# Reading a minibinder interface on a nucleotidyl transferase domain protein

The starting design is a minibinder of 67 residues with three helices, and its target is a polymerase nucleotidyl transferase domain-containing protein. All structures here are models of the complex, and all binding outcomes are predictions drawn from them, not measurements.

Target sequence: MSSKKLSLEQIRKDLREFSRYEAVIYGSYVTGEYREGSDIDVAVITRVKDRKRNFEIQKELWKAKPIYDVRVFELLPLKVKASVMENYIVLFGDELEISEYFYHWRKMWEDVRHRISYHSSYREKMEAIERRKRLLEILKDGGSVFP

Starting design: QLTRAEKFRILFLKLKDRIESMYKNYLKKNPGADKEEVKKLYDELLIEAFEDLYAESYGDGFDELFQ

The two are predicted to dock like this:
């Protein structure tokens, strides 16, 4: 008996307000690296392409208890999507329908992964630096600029 | 110790509050501006900042961003 890990039954109960969505667990919970106090990673599948609609859905998902890191699958970076599709447990929805949807993304990821070998780690590093710079400009100026 | 989910929520709330302040300051400095058009621009800024934070939360150095 492991006292370190919430059961799937308890997780489904805690997240039942989101059961209208397809959803999977991923990350350390499924890889066996989970430790007490770790986040439980959940990806909600919306099947929505519109980023504004998915952003609104993401805001709803943050009503979950803080132990759950609940994300919209369609908003995940492609590398993270790949890790979800590689190793997951279904929380809500039909396993075959989810695997068919993931097949679509897996095909897209395999094409992008081949092309990413030309974008080098240098481009990825520069994009991360610029992203961090933009965030810091907003966060550091957020309340300290006005007396 | 805060979880990654808790840190992400805290940072998002800071982003939202800061962007709302920026919106209000812009309208104060530009009283003739079309409020609906300006709101669309700041809503887009929030979505872009959210997407940046989303990516950062999976990267090395996320904890440093929180501090």
């Amino acid at each position: 008996m492991s006292s370190k890990k919430l059961s799937l039954e308890q997780i489904r109960k805690d997240l039942r307000e989101f059961s209208r969505y397809e959803a999977v667990i991923y990350g350390s919970y499924v890889t066996g690296e989970y430790r007490e106090g770790s986040d439980i990673d959940v990806a909600v599948i919306t099947r929505v392409k519109d980023r504004k609609r998915n952003f609104e859905i993401q805001k709803e998902l943050w009503k979950a208890k803080p132990i759950y890191d609940v994300r919209v699958f369609e908003l995940l970076p492609l590398k993270v999507k790949a890790s979800v599709m590689e190793n997951y447990i279904v929380l809500f929805g039909d396993e075959l329908e989810i695997s068919e949807y993931f097949y679509h993304w897996r095909k897209m990821w395999e094409d992008v992964r081949h092309r990413i070998s030309y974008h080098s780690s240098y481009r990825e590093k520069m994009e991360a630096i610029e992203r961090r710079k933009r965030l810091l400009e907003i966060l550091k100026d957020g309340g300290s600029v006005f007396p | 110790q805060l979880t990654r989910a808790e840190k992400f929520r805290i940072l998002f709330l800071k982003l939202k509050d800061r962007i709302e302040s920026m919106y209000k300051n812009y309208l104060k400095k530009n009283p003739g501006a079309d409020k609906e058009e300006v709101k669309k621009l700041y809503d887009e800024l929030l979505i872009e900042a959210f997407e940046d934070l989303y990516a950062e939360s999976y990267g090395d150095g996320f904890d440093e961003l929180f501090q």

The binder's first helix runs from the target's acidic D39, D41 and D69, past W62 and F55, to a nonpolar patch at L135, I138 and L139. Its second helix lies against the target's F55 and L75, with arginines R51, R71, R131 and R132 nearby. The short third helix meets the target's R132 and L136.

Each mutant is compared with the working design, the best so far. Substitutions are always in the binder.

## 1. R9→N

R9, in the first helix, rests on the target's W62 and hydrogen-bonds to the backbone of W62 and A64. The predicted effect of asparagine is negative. N9 hardly reaches the tryptophan and makes neither bond, suggesting that it is too short to cover the ring.

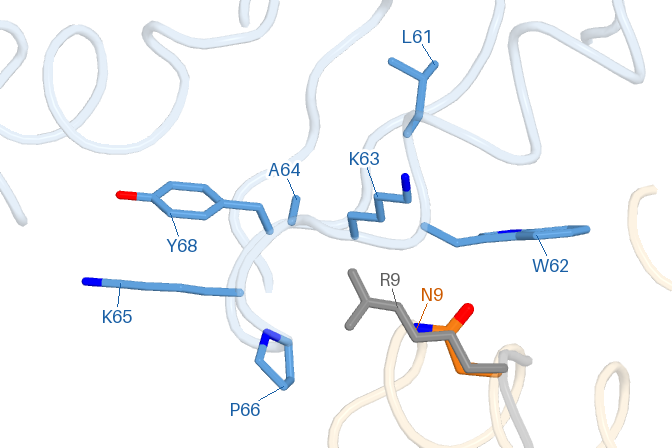
R9→N near target W62 and A64, with the old side chain gray, the new one orange and target residues blue. The close-ups each come from a single predicted structure, whose polar contacts are dashed; the text counts only contacts that most of the models share.

## 2. R18→V and S57→Y

R18 lies against the target's I138 and D141, bonding to the latter's backbone, while S57 hydrogen-bonds to target R71. This mutant ranks worse. V18 keeps the I138 contact without the bond, and Y57 leans on R71 but bonds to target D69. The binder's R4 loses its salt bridges to target D41 and D69, so the bulky tyrosine may be disturbing this charged cluster.

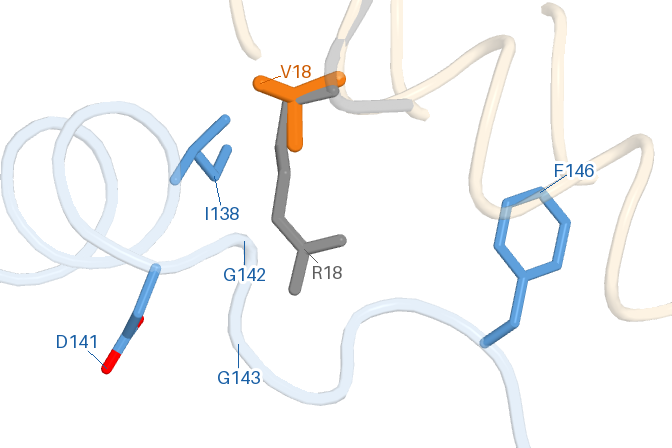
R18→V beside target I138, D141 and G142.

## 3. A5→G and F12→Q

A5 touches target D69 and makes a backbone hydrogen bond to D39; F12 sits against the target's F55 and W62. The pair is predicted to be severely damaging, and no reliable binding arrangement emerges. Glycine can loosen a helix, and glutamine gives up aromatic packing, so either could be responsible.

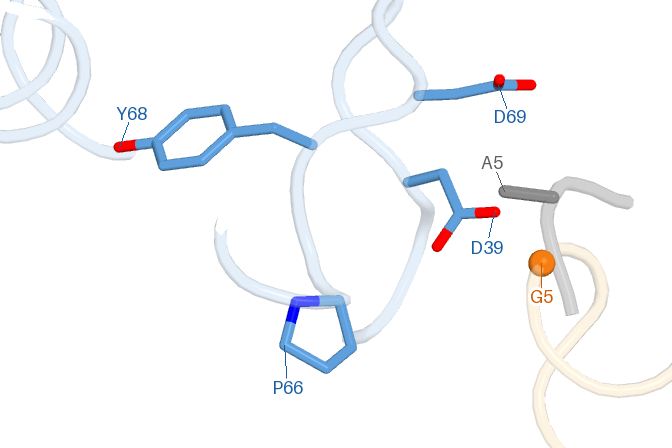
A5→G near target D39 and D69.

## 4. R18→K and E56→I

R18 contacts the target's I138 and D141, and E56 forms salt bridges with target R131 and R132 while touching L135. These substitutions are predicted to be tolerated, without gain. K18 moves to target L139, and I56 lies against R131 and L135. New contacts from the binder's M22 and Y23 to target F146 may offset the lost salt bridges.

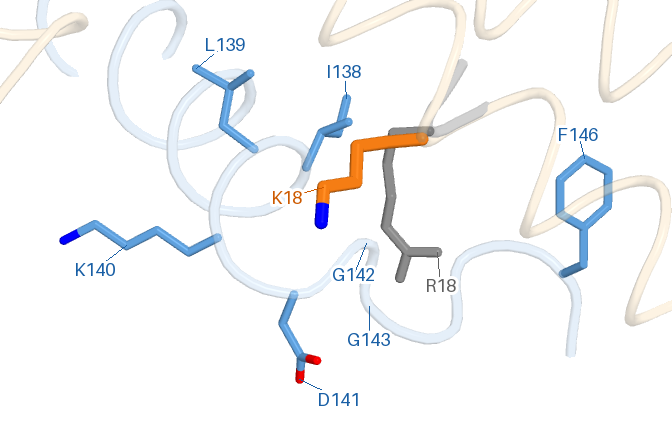
R18→K among target I138, L139 and D141.

## 5. E6→H and Y58→K

E6 touches target P66. Y58 hydrogen-bonds to the target's Y26 and nestles among R71, L76, P77 and V80. Together the changes are expected to hurt. H6 still meets P66. K58 keeps the Y26 bond and gains salt bridges to target D41 and D69, but it abandons L76, P77 and V80 and brings positive charge close to R71. The new ion pairs probably cannot replace the ring's packing.

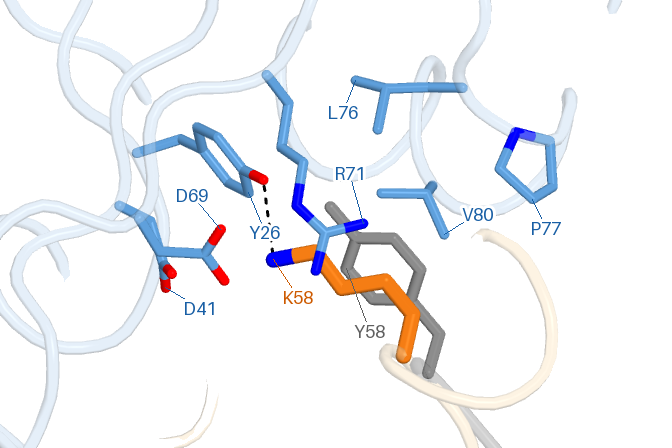
Y58→K with target Y26, D41, D69, R71, L76, P77 and V80.

## 6. L45→F and L46→A

In the second helix, L45 only grazes target I138, while L46 rests on target F55. The predicted effect is strongly negative, with no dependable model of the complex. Enlarging one leucine and shrinking its neighbor may upset the binder's own packing as well as its contact with F55.

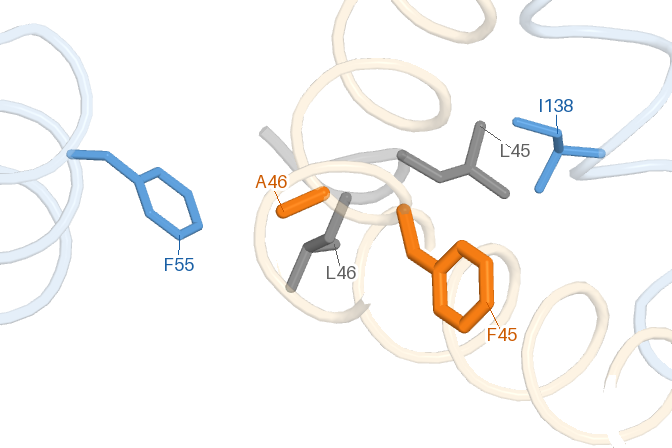
L46→A and L45→F laid onto the earlier design's pose, with target F55 and I138.

## 7. Q1→S and E48→D

Q1 has no lasting contact with the target, and E48 only brushes target R51. The mutant ranks better and becomes the working design. S1 remains free, but D48 forms a salt bridge with R51, and the binder's I47 now lies against that arginine too. The shorter acid plausibly places its charge better, although it is not tested alone.

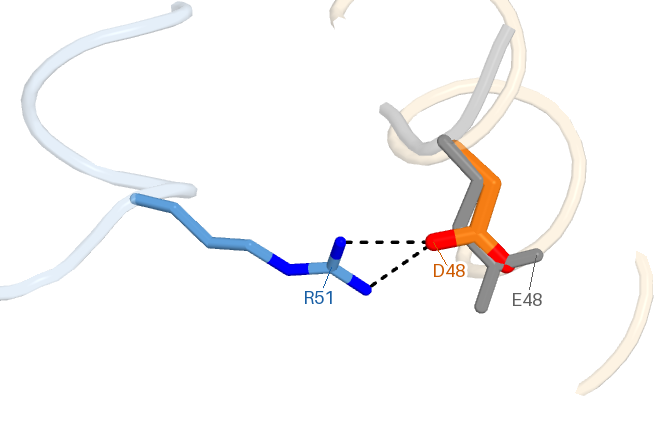
E48→D beside target R51.

## 8. F50→L

F50, in the second helix, touches the target's F55, Q58, W62 and L75. Leucine is predicted to be advantageous and is carried forward. L50 keeps only F55, but the binder's F8 gains contact with target Q58, and its F12 with K59. A smaller nonpolar side chain may let the first helix settle against the target, so a residue's own contacts tell only part of the story.

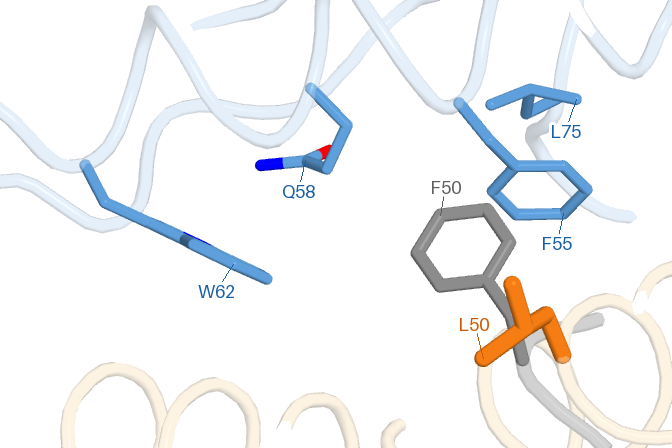
F50→L among target F55, Q58, W62 and L75.

## 9. R9→Q

In the current working design, R9 simply lies against target W62. The predicted effect of glutamine is neutral, so arginine stays. Q9 preserves that contact. It is one methylene longer than asparagine, which suggests that reach matters more than charge here.

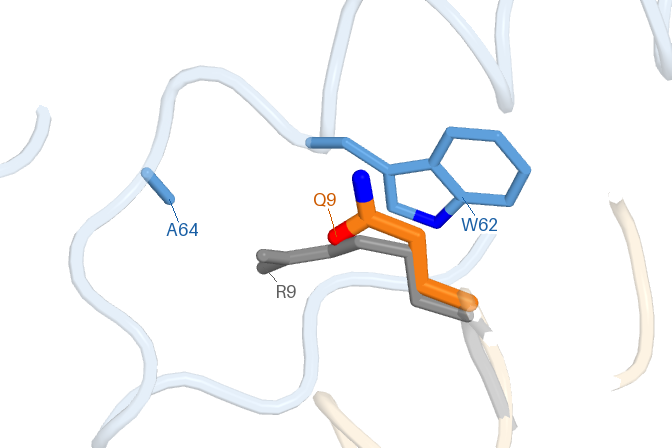
R9→Q near target W62 and A64.

## 10. R9→I

Isoleucine now replaces the same arginine resting on target W62. This mutant ranks about level with the working design. I9 also covers the tryptophan, supporting the inference that polar and nonpolar side chains both serve if they meet the ring.

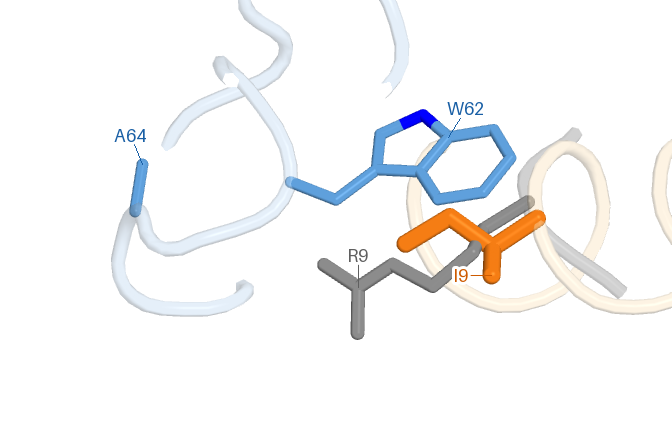
R9→I near target W62 and A64.

## 11. R4→K and L65→F

R4 pairs with the target's D41 and D69, close to the like-charged R71. L65 touches target R132, L135 and L136. The substitutions are expected neither to help nor to hurt. K4 retains the D69 salt bridge, loses D41 and makes a backbone bond to target D39, while F65 extends to target L139. Each keeps its chemical character, which may explain the tolerance.

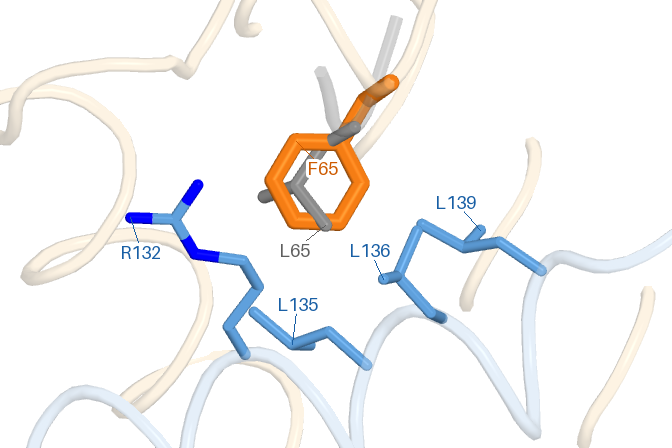
L65→F against target R132, L135, L136 and L139.

## 12. Y42→P and Y58→F

Y42 makes no consistent target contact, whereas Y58 bonds to the target's Y26 and fits against R71, L76, P77 and V80. The mutant ranks far worse and yields no trustworthy pose. Phenylalanine lacks the hydroxyl for that bond, but proline may disrupt the second helix, so this does not show that the hydroxyl is essential.

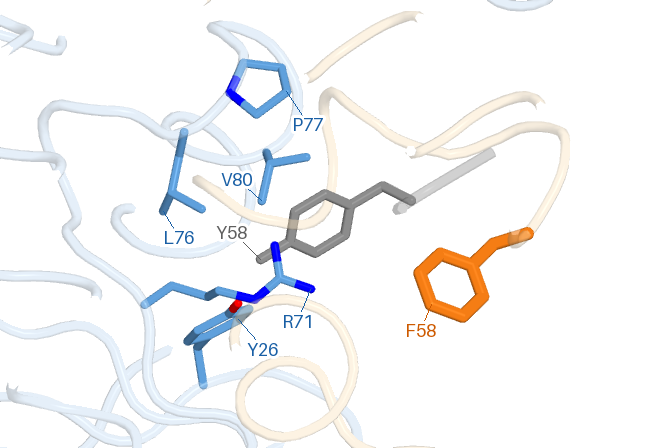
Y58→F laid onto the earlier design's pose, with target Y26, R71, L76, P77 and V80.

## 13. Y26→R and L53→Y

The binder's Y26 has no stable contact with the target, and L53 rests on target L135. These changes are predicted to be highly damaging. R26 only skims target F146 and P147, and Y53 still meets L135. The contacts do not explain so large a drop.

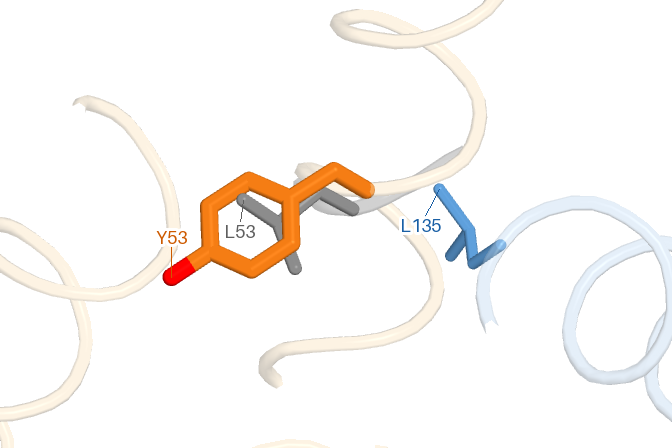
L53→Y beside target L135.

## 14. R18→K and D52→E

R18 here lies against target L139. D52 touches target R131 and L135 and forms a salt bridge with R134. The ranking is essentially unchanged. K18 and E52 reproduce these contacts, so both sites appear to accept a different length when the charge is conserved.

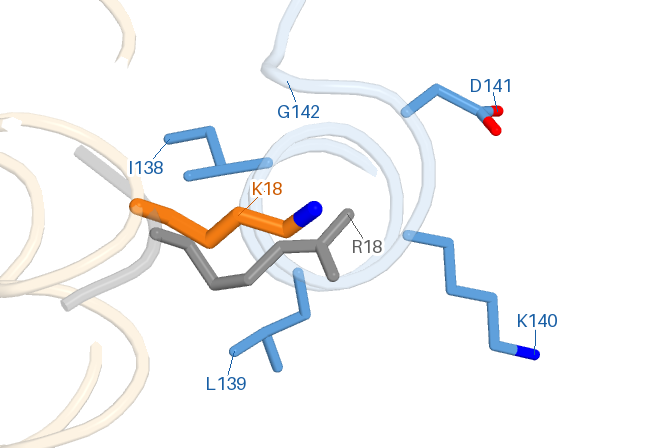
R18→K near target I138, L139 and D141.

## 15. I47→L and E51→S

I47 sits against the target's R51, K52 and F55. The binder's E51 touches target F55 and forms a salt bridge with R51. The predicted effect is positive, and both substitutions enter the working design. L47 keeps the same partners and adds a backbone hydrogen bond to R51, to which S51 also bonds. With the binder's D48 already supplying a negative charge, hydrogen bonds may suit this arginine better than another acid, though the two changes cannot be separated.

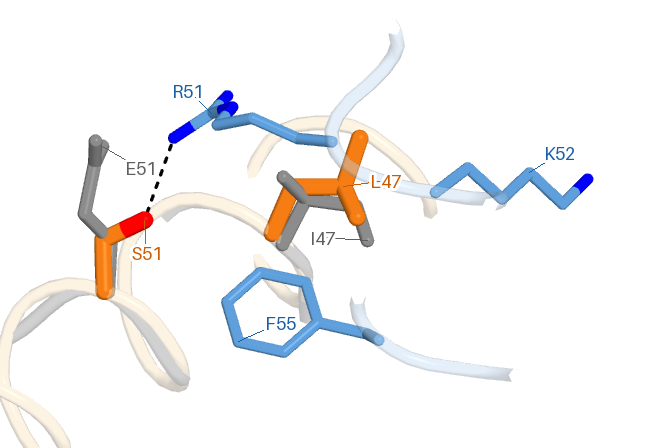
I47→L and E51→S with target R51, K52 and F55.

## 16. T3→W and L50→K

T3 touches target P66 and bonds to its backbone, while L50 rests on target F55. The pair is expected to hurt greatly. The binder shifts: W3 loses P66 and scarcely reaches target D39, and binder L47 loses its bond to target R51. K50 still meets F55. Either a bulky ring in the loop or a charge in this nonpolar patch could drive the displacement.

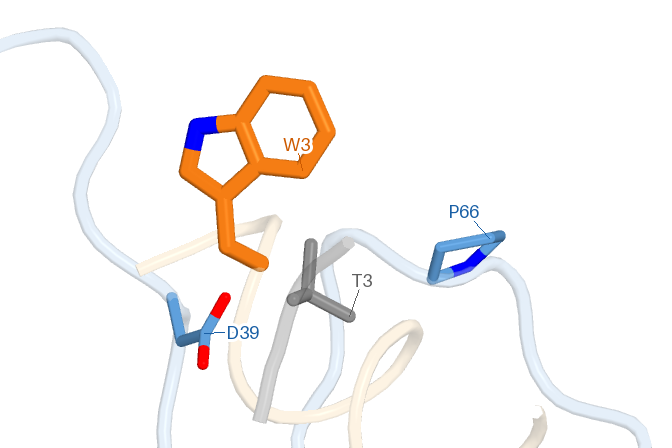
T3→W near target D39 and P66.

## 17. D43→E and A55→V

D43 makes only glancing contact with target K52, and A55 touches target R131. The changes are predicted to be tolerated but bring no advantage. E43 forms a salt bridge with K52, and V55 adds target P77. The salt bridge may be too exposed to water to contribute much.

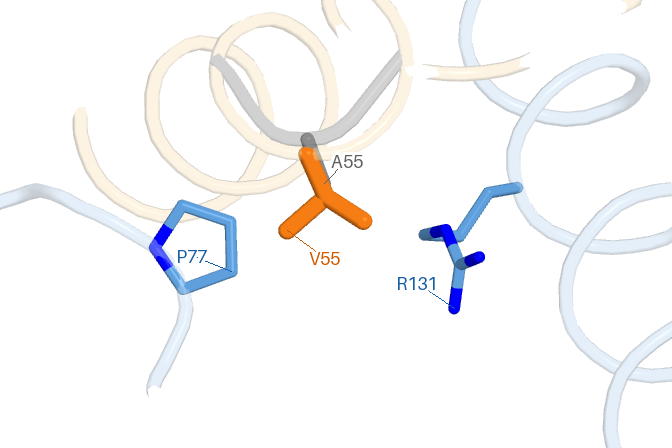
A55→V beside target P77 and R131.

## 18. L45→R and L50→I

L45 now lies against target F146, and L50 against target F55. This mutant ranks worse. R45 leaves F146 and just brushes target I138. I50 keeps F55, but the binder's Y54 loses both its contact with that ring and its bond to the backbone of target V72. Lost nonpolar contact at 45 or isoleucine's branching near the backbone could be the cause.

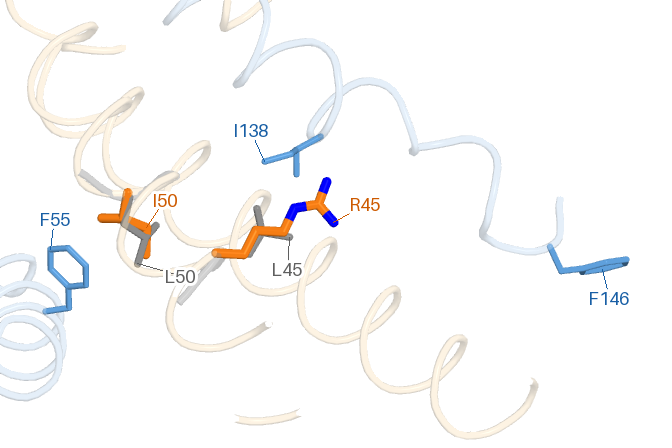
L45→R and L50→I with target F55, I138 and F146.

## 19. S57→T and L65→T

S57 hydrogen-bonds to target R71, and L65 spans target R132, L135, L136 and L139. The predicted effect is strongly negative. T57 touches R71 without bonding, T65 loses L135 and L139, and binder R4 loses its salt bridges to target D41 and D69. The mutant carrying Y57 also loses these bridges, hinting that serine suits this tight polar site. Reduced nonpolar coverage at 65 may contribute too.

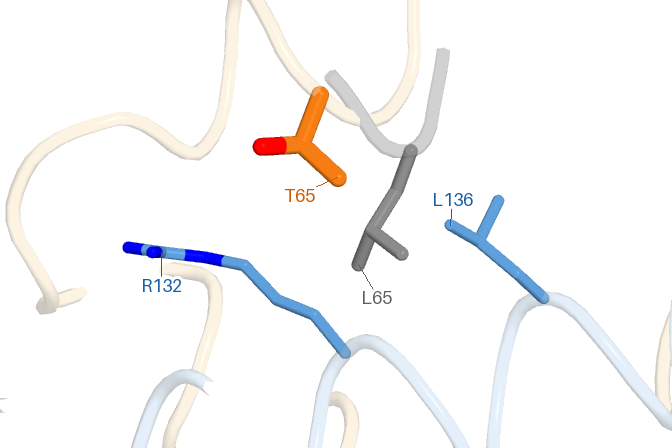
L65→T near target R132 and L136, with the old binder laid onto the new pose.

## What the target asks of a binder

The best design overall is mutant 15, carrying Q1→S, I47→L, E48→D, F50→L and E51→S. It ranks far better than the start, and its interface is predicted with confidence.

Final design: SLTRAEKFRILFLKLKDRIESMYKNYLKKNPGADKEEVKKLYDELLLDALSDLYAESYGDGFDELFQ

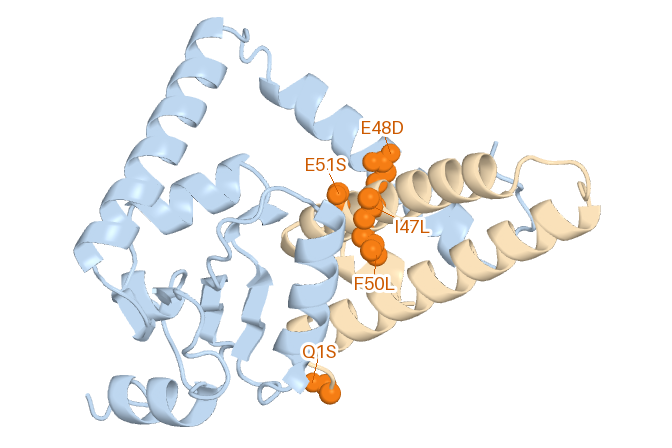
The final complex, with the target pale blue, the binder pale orange and side chains that differ from the start as orange spheres.

The predictions favor nonpolar coverage of the target's F55 and W62 by binder F8, F12, L47 and L50. Leucine outranks phenylalanine at 50, the only gain traced to a single substitution. Position 9 appears to need a side chain that reaches W62. The target's patch from L135 to L139 is covered by binder L15, L53 and a large nonpolar residue at 65, while binder Y54 and Y58 combine packing around target L76 with hydrogen bonds.

Around these patches, the predictions favor well-placed polar partners: aspartate at 48 and serine at 51 for target R51, an acid at 52 for R134, serine at 57 for R71, and a basic residue at 4 for D69.

They disfavor asparagine at 9 and, on the evidence of paired substitutions, larger side chains at 57, polar replacements at 12 and 65, positive charges at 45, 50 and 58, and glycine or proline within the helices. Extra salt bridges do not reliably improve predicted binding, especially when they come at the cost of packing.